# Reading a nanobody interface with an SRPBCC protein

The target is an SRPBCC domain-containing protein from Alphaproteobacteria. Its site combines a largely nonpolar helical surface with neighbouring loops that carry acidic side chains.

Target sequence: MADGFQATASRTIAADEALLRAAVTEPSVFAGWAPPGGMEITTANPGKPVNARWLGPEGGRVVFYFTAAGEKTKLAINHERLPDADTCSRMKTAWRAAIDDLRTRLES

Starting nanobody (VHH) sequence: QLQLVESGGGLVQAGGSMRLSCAASGTIVIYSMGWHRQAPGKQRELVAKILSISTTYDDSVKGRFTISRDNTKNTVYLQMNSLKVEDTAVYYCAADALTGGEPTYWGQGTQVTVSS

Predicted structure:
């Protein structure tokens, strides 16, 4: 069985972890910034990464990391187990654009 | 759904200070919270808004007013210093569910009157 590809994206955002975690875990908020497809959260324990099964046709697993950066927070997204390099490249672009959109919305 | 109740308004002399509070009936974490004001005969205008650690102020209040929030108490504050007669207005608390449009929820308003 071939190992999957992973797409990564991250940005430091002028927001605390509480807001960023809610932007990931609240379905109506998440749908407003994330790539289309949807996800099923599998773990979301406080202080830990949020893990989800990706429901879009790309498949795979998505993990959201929150790291303090002073009063700001770094949001990092790792979309693992993507089926091929072309899908991985597309999702990397999509997540980077999505995080940039989220940052712009939250910082304006 | 989300109910907002303002308090702290009243009469104050020019140059004075006043703090407004806005108590929300539920969590405010995902909302951009703001204060708007409406003076007699004028349109309602944004005074200040806060989302997480980011704040925005109308130019007329910069350096004099400070917005803050306490997510654990579901409360937003507006500290108003160096008050001027032109700050006289009804002040409204508002919550925006990050839609980019008009706020989704509004409070009833609290009167602030600044006398010379």
């Amino acid at each position: 069985m071939a190992d999957g590809f992973q797409a990564t994206a991250s940005r430091t955002i002028a927001a605390d972890e509480a807001l960023l975690r809610a932007a990931v875990t609240e379905p109506s908020v998440f749908a407003g910034w994330a790539p289309p497809g949807g996800m099923e959260i599998t773990t979301a324990n406080p202080g830990k990464p949020v893990n989800a099964r990706w429901l879009g046709p790309e498949g795979g697993r998505v993990v959201f990391y929150f790291t303090a950066a002073g009063e700001k927070t770094k949001l990092a997204i790792n979309h693992e187990r993507l089926p091929d390099a072309d899908t991985c490249s597309r999702m990397k672009t999509a997540w980077r654009a999505a995080i940039d959109d989220l940052r712009t919305r939250l910082e304006s | 759904q989300l109910q907002l109740v303002e308090s702290g308004g009243g009469l104050v002399q020019a140059g004075g200070s006043m703090r407004l509070s806005c108590a929300a009936s539920g969590t405010i974490v995902i909302y951009s919270m703001g204060w708007h004001r409406q003076a007699p005969g004028k349109q309602r205008e944004l005074v200040a808004k806060i989302l997480s650690i980011s704040t925005t102020y109308d130019d007329s209040v910069k350096g004099r007013f400070t917005i803050s929030r306490d997510n654990t108490k579901n409360t937003v504050y507006l500290q108003m210093n160096s008050l001027k007669v032109e700050d006289t207005a009804v002040y409204y608390c508002a919550a925006d569910a990050l839609t980019g449009g008009e706020p989704t929820y509004w409070g009833q308003g609290t009167q602030v009157t600044v006398s010379s």

All structures and binding outcomes here are computed rather than measured. Numbering is sequential along each chain and follows no antibody scheme.

At the start, the binder's CDR1 loop rests Val29 against target Ala18 and Ala22, and Ile30 against target Ala22. In CDR2, Leu51 meets target Leu19, while Ile53 lies against target Ala14, Ala15 and Glu71. Between them, Ser52 touches target Ala15 and Leu19 and hydrogen-bonds to both the backbone and side chain of target Asp16.

Each trial alters the baseline, meaning the best design so far, and is compared with it.

## CDR2 and the loop around target Asp16

Problem 1. Assume the binder receives Ser52Arg and Ser54Trp. Is binding predicted to drop?

Solution. Yes, it is predicted to drop. Ser52 holds hydrogen bonds to target Asp16, whereas Ser54 has no steady partner. The variant cannot be placed reliably, so crowding by these much larger side chains is only an inference.

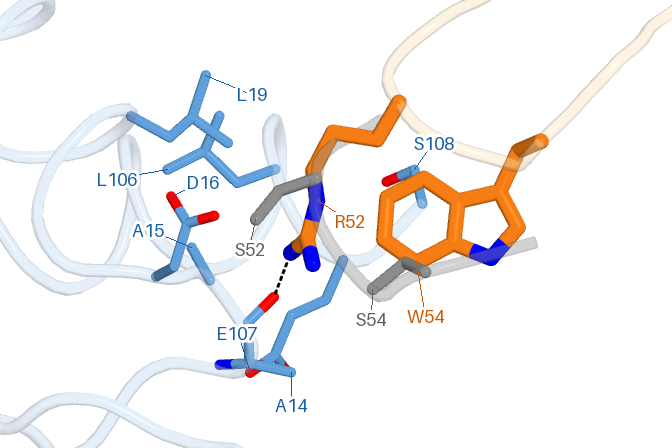
Ser52Arg and Ser54Trp near target Ala14, Asp16 and Leu19, with old side chains gray, new ones orange and target residues blue. Dashes in these pictures mark polar contacts in a single prediction; only those that persist from model to model count as bonds in the text.

Problem 2. After Leu51Trp and Ser54Met, does the nanobody bind more or less avidly?

Solution. Less avidly, the prediction suggests. Leu51 makes a nonpolar contact with target Leu19 that a broad indole ring may not reproduce. The new pose is uncertain, and neither substitution can be blamed alone.

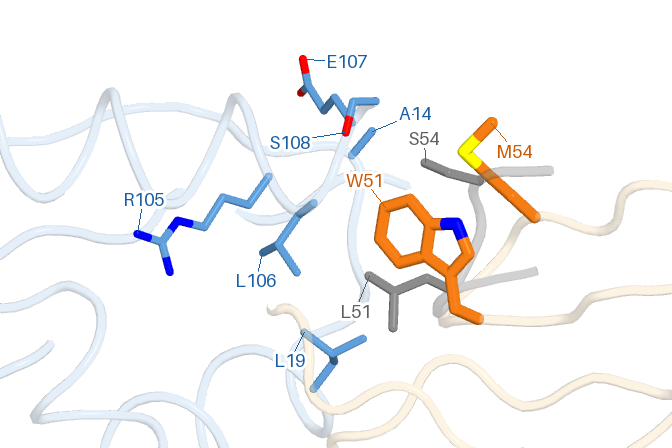
Leu51Trp and Ser54Met near target Ala14, Leu19 and Leu106.

Problem 3. Would you expect binder substitutions Ile53Val and Ser54Tyr to destabilise the complex?

Solution. Yes, the complex is predicted to be less stable. Valine shortens the side chain lying against target Ala14, Ala15 and Glu71, while tyrosine adds bulk next door. No dependable pose shows which matters.

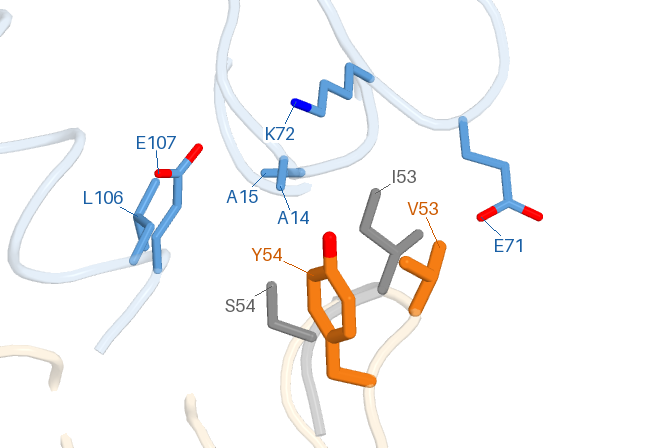
Ile53Val and Ser54Tyr near target Ala14, Ala15 and Glu71.

Problem 4. If the baseline acquires Ile53Gly, which way does binding move?

Solution. Downward, by prediction. Glycine removes the side chain that covers target Ala14 and Ala15, and it loosens the backbone. Either effect could be costly, though the variant's placement is unresolved.

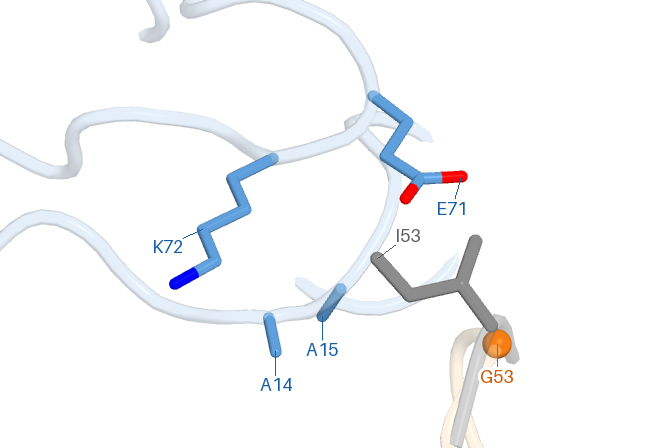
Ile53Gly laid onto the baseline's pose, near target Ala14, Ala15 and Glu71.

Problem 5. Is Ser52Met in the binder bad news for binding?

Solution. Yes, predicted binding suffers. Methionine is longer than serine and lacks the hydroxyl that suits target Asp16. No reliable structure emerges, but this lone substitution suggests that position 52 needs small size, polarity or both.

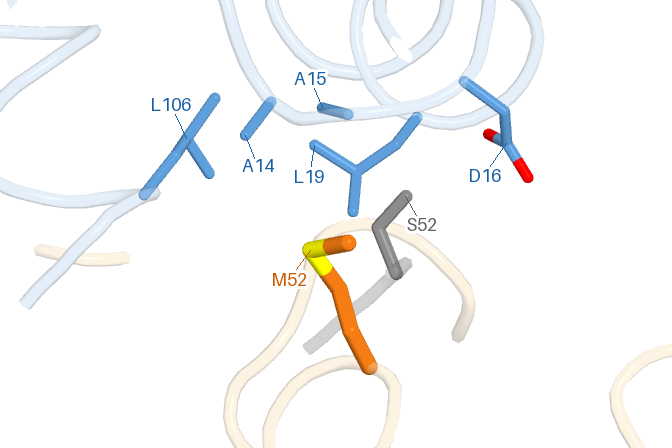
Ser52Met near target Ala15, Asp16 and Leu19.

Problem 6. Assume the binder takes Tyr31His and Ile53Val. Is binding predicted to fall?

Solution. Yes, a fall is predicted, and the starting design remains the baseline. Tyr31 in CDR1 has no lasting target contact, so suspicion falls on trimming Ile53. The paired substitutions and an uncertain pose leave that unproven.

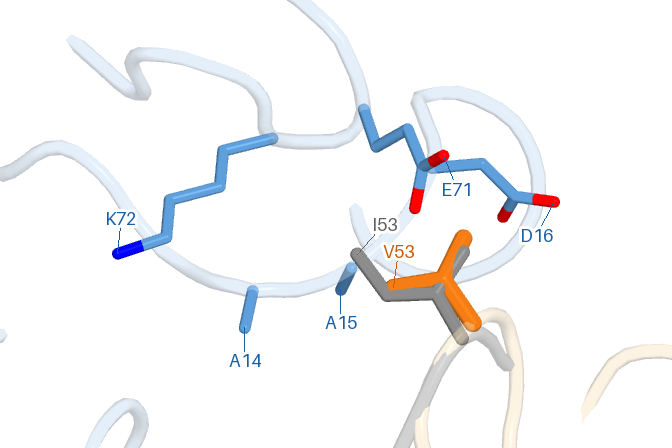
Ile53Val near target Ala14, Ala15 and Glu71.

## The CDR loops across the helical face and its edge

Problem 7. After Ser32Arg, does the nanobody bind more or less avidly?

Solution. More avidly, according to the prediction, and Arg32 joins the baseline. Serine at this CDR1 position has no steady partner, but arginine hydrogen-bonds to the backbone of target Arg105. Its reach probably explains the gain: a backbone carbonyl can accept a hydrogen bond even when its own residue is positively charged.

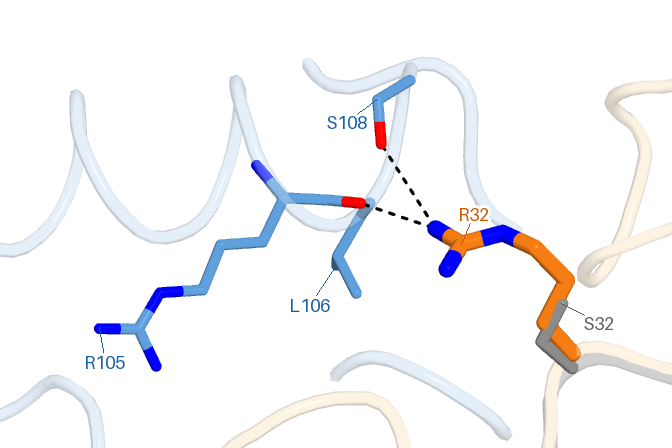
Ser32Arg near target Arg105, Leu106 and Ser108.

Problem 8. Would you expect binder substitutions Ser52Ile and Thr99Val to destabilise the complex?

Solution. Yes, the predicted destabilisation is large. Isoleucine cannot supply serine's side-chain hydrogen bonds to target Asp16, while Thr99 in CDR3 has no steady contact to lose. Position 52 is the likelier cause, although it is not isolated and the new pose is unreliable.

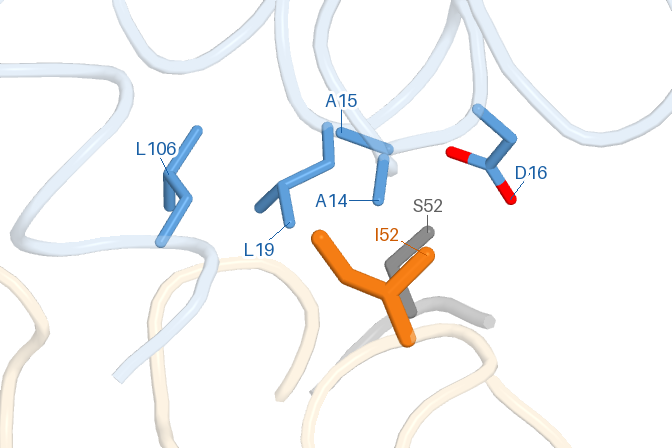
Ser52Ile near target Ala15, Asp16 and Leu19.

Problem 9. If the baseline acquires Leu98Val and Thr99Trp, which way does binding move?

Solution. Upward, by prediction, and both substitutions are carried forward. Unlike threonine, Trp99 settles against target Val29, Gly32, Trp33, Leu102, Arg105 and Leu106. Val98 only grazes target Leu106, which leucine contacts more fully. Covering this mostly nonpolar helical patch with a ring plausibly drives the gain, though this trial alone cannot separate the substitutions.

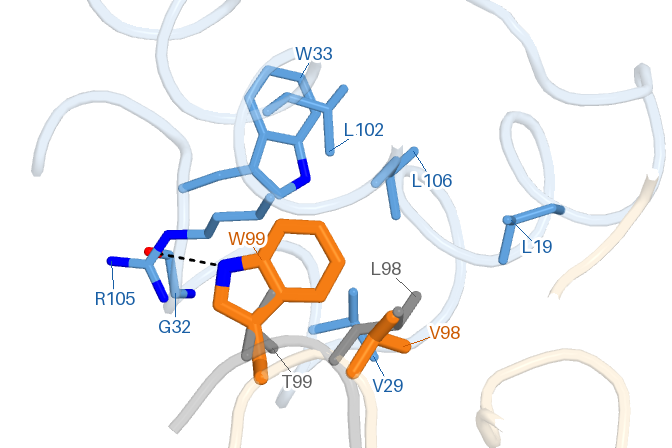
Leu98Val and Thr99Trp near target Val29, Trp33, Leu102 and Leu106.

Problem 10. Does Ser52Trp in the binder spell trouble for binding?

Solution. Yes, predicted binding suffers greatly. A bulky ring replaces the small hydroxyl-bearing side chain beside target Ala15, Asp16 and Leu19. The variant has no trustworthy placement, but crowding and lost hydrogen bonds are reasonable inferences.

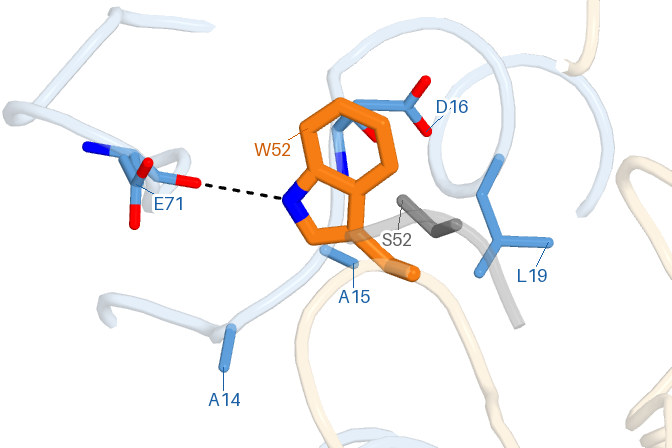
Ser52Trp near target Ala15, Asp16 and Leu19.

Problem 11. Assume Ile30Phe and Ile53Tyr enter the binder. Is binding predicted to drop?

Solution. Yes, it is predicted to drop. Phe30 presses against target Leu19 and Ala22, which isoleucine only brushes. Tyr53, however, keeps target Glu71 while losing Ala14, Ala15 and Lys72. Binder Arg32 also loses its hydrogen bond, and Ser52 and Trp99 lose touch with target Leu19 and Gly32, respectively.

New contacts include a salt bridge from binder Arg69 and a hydrogen bond from binder Asn71, both to target Asp16. They apparently fail to repay the losses.

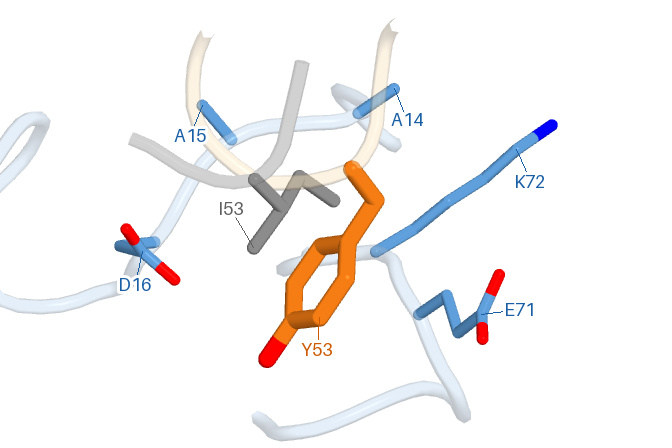
Ile53Tyr near target Ala14, Ala15, Glu71 and Lys72.

Problem 12. After Val98Leu, does the nanobody bind more or less avidly?

Solution. Apparently neither: predicted binding is about the same, so Val98 stays. Leucine restores fuller contact with target Leu106, and its backbone hydrogen-bonds to target Arg105, without evident benefit. Because this reversal is neutral, the gain in trial 9 can be assigned mainly to Thr99Trp.

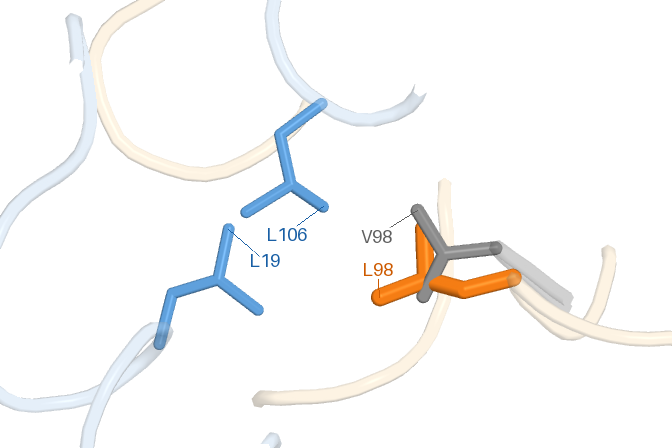
Val98Leu near target Leu19 and Leu106.

Problem 13. Would you expect Ser52Thr in the binder to destabilise the complex?

Solution. Yes, the complex is predicted to be far less stable. Threonine preserves the hydrogen bonds to target Asp16 and the contacts with Ala15 and Leu19, so local contacts do not explain the result. Elsewhere, binder Arg32 loses its bond to target Arg105, and binder Ile53 and Trp99 part from target Ala15 and Gly32, respectively. The extra methyl group may shift how the whole nanobody sits.

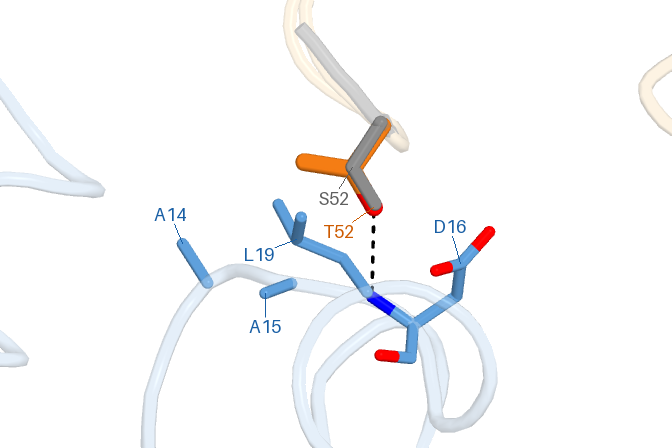
Ser52Thr near target Ala15, Asp16 and Leu19.

## The patch around target Trp33 and the CDR1 and CDR2 contacts

Problem 14. If the baseline acquires Ser54Phe and Trp99Tyr, which way does binding move?

Solution. Downward, the prediction says. Phe54 leans on target Ala14, which serine scarcely reaches. Tyr99 keeps most of tryptophan's partners, giving up target Leu106 and adding a hydrogen bond to target Asp101. Meanwhile binder Ile53 loses target Ala14 and Ala15, and binder Arg32 loses its hydrogen bond. Phe54 may displace its neighbour, but neither substitution is tested alone.

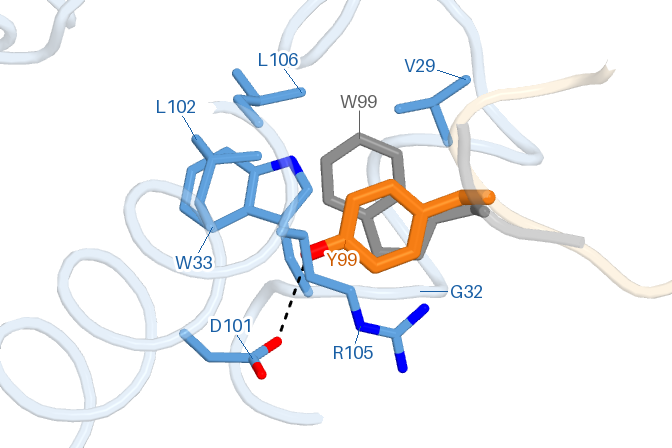
Trp99Tyr near target Trp33, Asp101, Leu102 and Leu106.

Problem 15. Are Val29Ile and Trp99Tyr in the binder bad news for binding?

Solution. No, predicted binding rises, and both enter the baseline. Binder Val29 only skims target Ala18, Leu19 and Ala22, whereas the longer Ile29 rests against Leu19. Tyr99 loses target Leu106 but holds the rest of the patch. Tyrosine thus appears in both a worse and a better pair, suggesting that its companion matters. Its own merit relative to tryptophan remains unsettled.

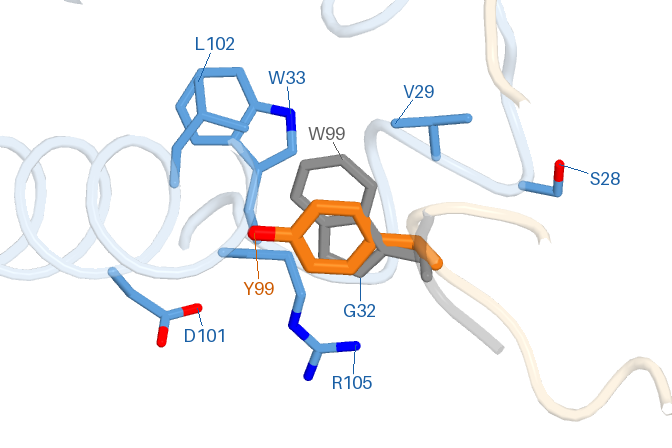
Trp99Tyr near target Val29, Gly32, Trp33 and Leu102.

Problem 16. Assume the binder receives Ile53Phe. Is binding predicted to weaken?

Solution. Yes, it is predicted to weaken. Phenylalanine keeps target Ala15 and Glu71 but trades Ala14 for Asp16. A flat nonpolar ring beside acidic residues probably fits less well than branched isoleucine against the alanines.

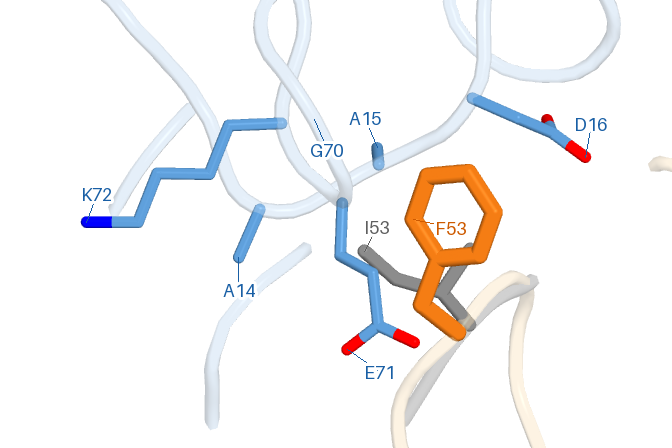
Ile53Phe near target Ala14, Ala15, Asp16 and Glu71.

Problem 17. After Tyr99Phe, does the nanobody bind more or less avidly?

Solution. Less avidly, in the prediction. Without its hydroxyl, the ring loses target Gly32 and picks up Leu106. Tyr99 shows no hydrogen bond in this baseline, so a broken bond is not an evident explanation. The hydroxyl may instead help fill the patch or position the ring.

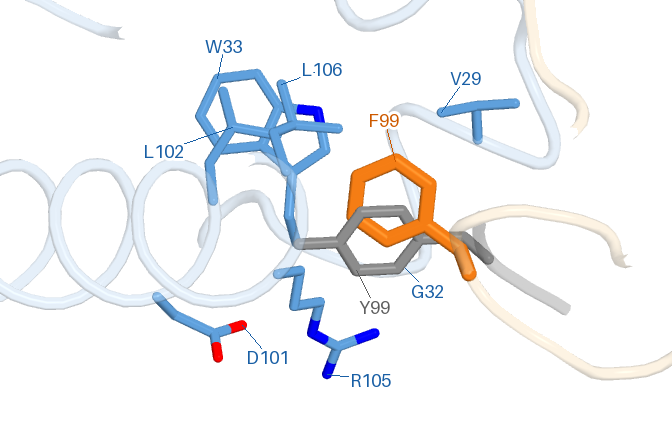
Tyr99Phe near target Gly32, Trp33, Leu102 and Leu106.

Problem 18. Would you expect binder substitutions Arg32Ser and Tyr99Thr to destabilise the complex?

Solution. Yes, lower stability is predicted, and the baseline stands. Ser32 no longer reaches the backbone of target Arg105. Thr99 touches target Val29 and bonds to Arg105 through its own backbone, but leaves target Gly32, Trp33 and Leu102 uncovered. Both losses probably contribute, in keeping with trials 7 and 9.

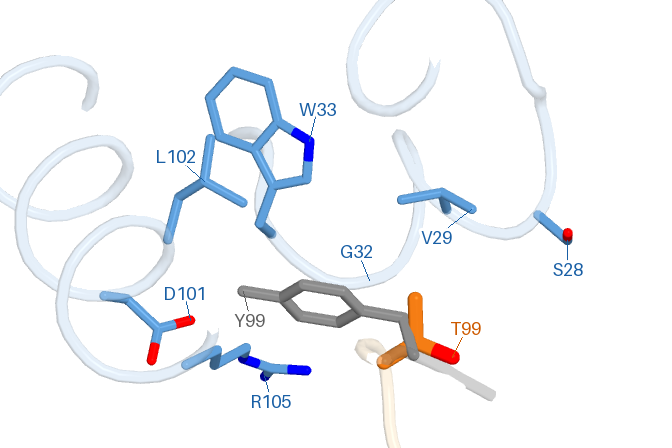
Tyr99Thr near target Val29, Trp33, Leu102 and Arg105.

## The whole interface

The best design carries Val29Ile, Ser32Arg, Leu98Val and Thr99Tyr relative to the start. It is predicted to bind far better, with moderate confidence in the modelled interface.

Final sequence: QLQLVESGGGLVQAGGSMRLSCAASGTIIIYRMGWHRQAPGKQRELVAKILSISTTYDDSVKGRFTISRDNTKNTVYLQMNSLKVEDTAVYYCAADAVYGGEPTYWGQGTQVTVSS

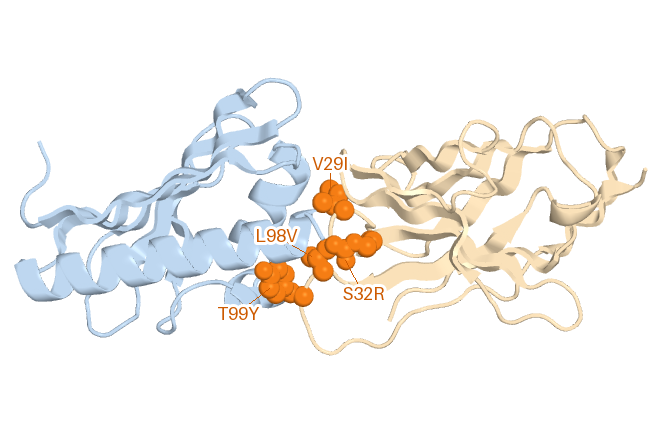
The final complex, with the target pale blue, the binder pale orange and side chains that differ from the start as orange spheres.

In the binder's CDR2, the predictions favor serine at 52 to hydrogen-bond with target Asp16, flanked by aliphatic Leu51 and Ile53. In CDR1, they favor a long hydrogen-bond donor, Arg32, reaching the backbone of target Arg105. Binder Ile29 and Ile30 supply nonpolar contact with target Leu19 and Val29, though Ile29 is supported only as part of a pair. In CDR3, they favor an aromatic side chain at 99, tyrosine or tryptophan, across the patch around target Trp33 and Leu102. Either valine or leucine serves at binder position 98.

The predictions argue against enlarging binder Ser52, even to threonine, against shrinking Ile53 or making it aromatic, and against replacing Tyr99 with phenylalanine or threonine. Bulkier residues at binder positions 30, 51 and 54 also warrant caution, although each appears only alongside another substitution. Overall, they favor new contacts that leave the existing fit of CDR2 undisturbed.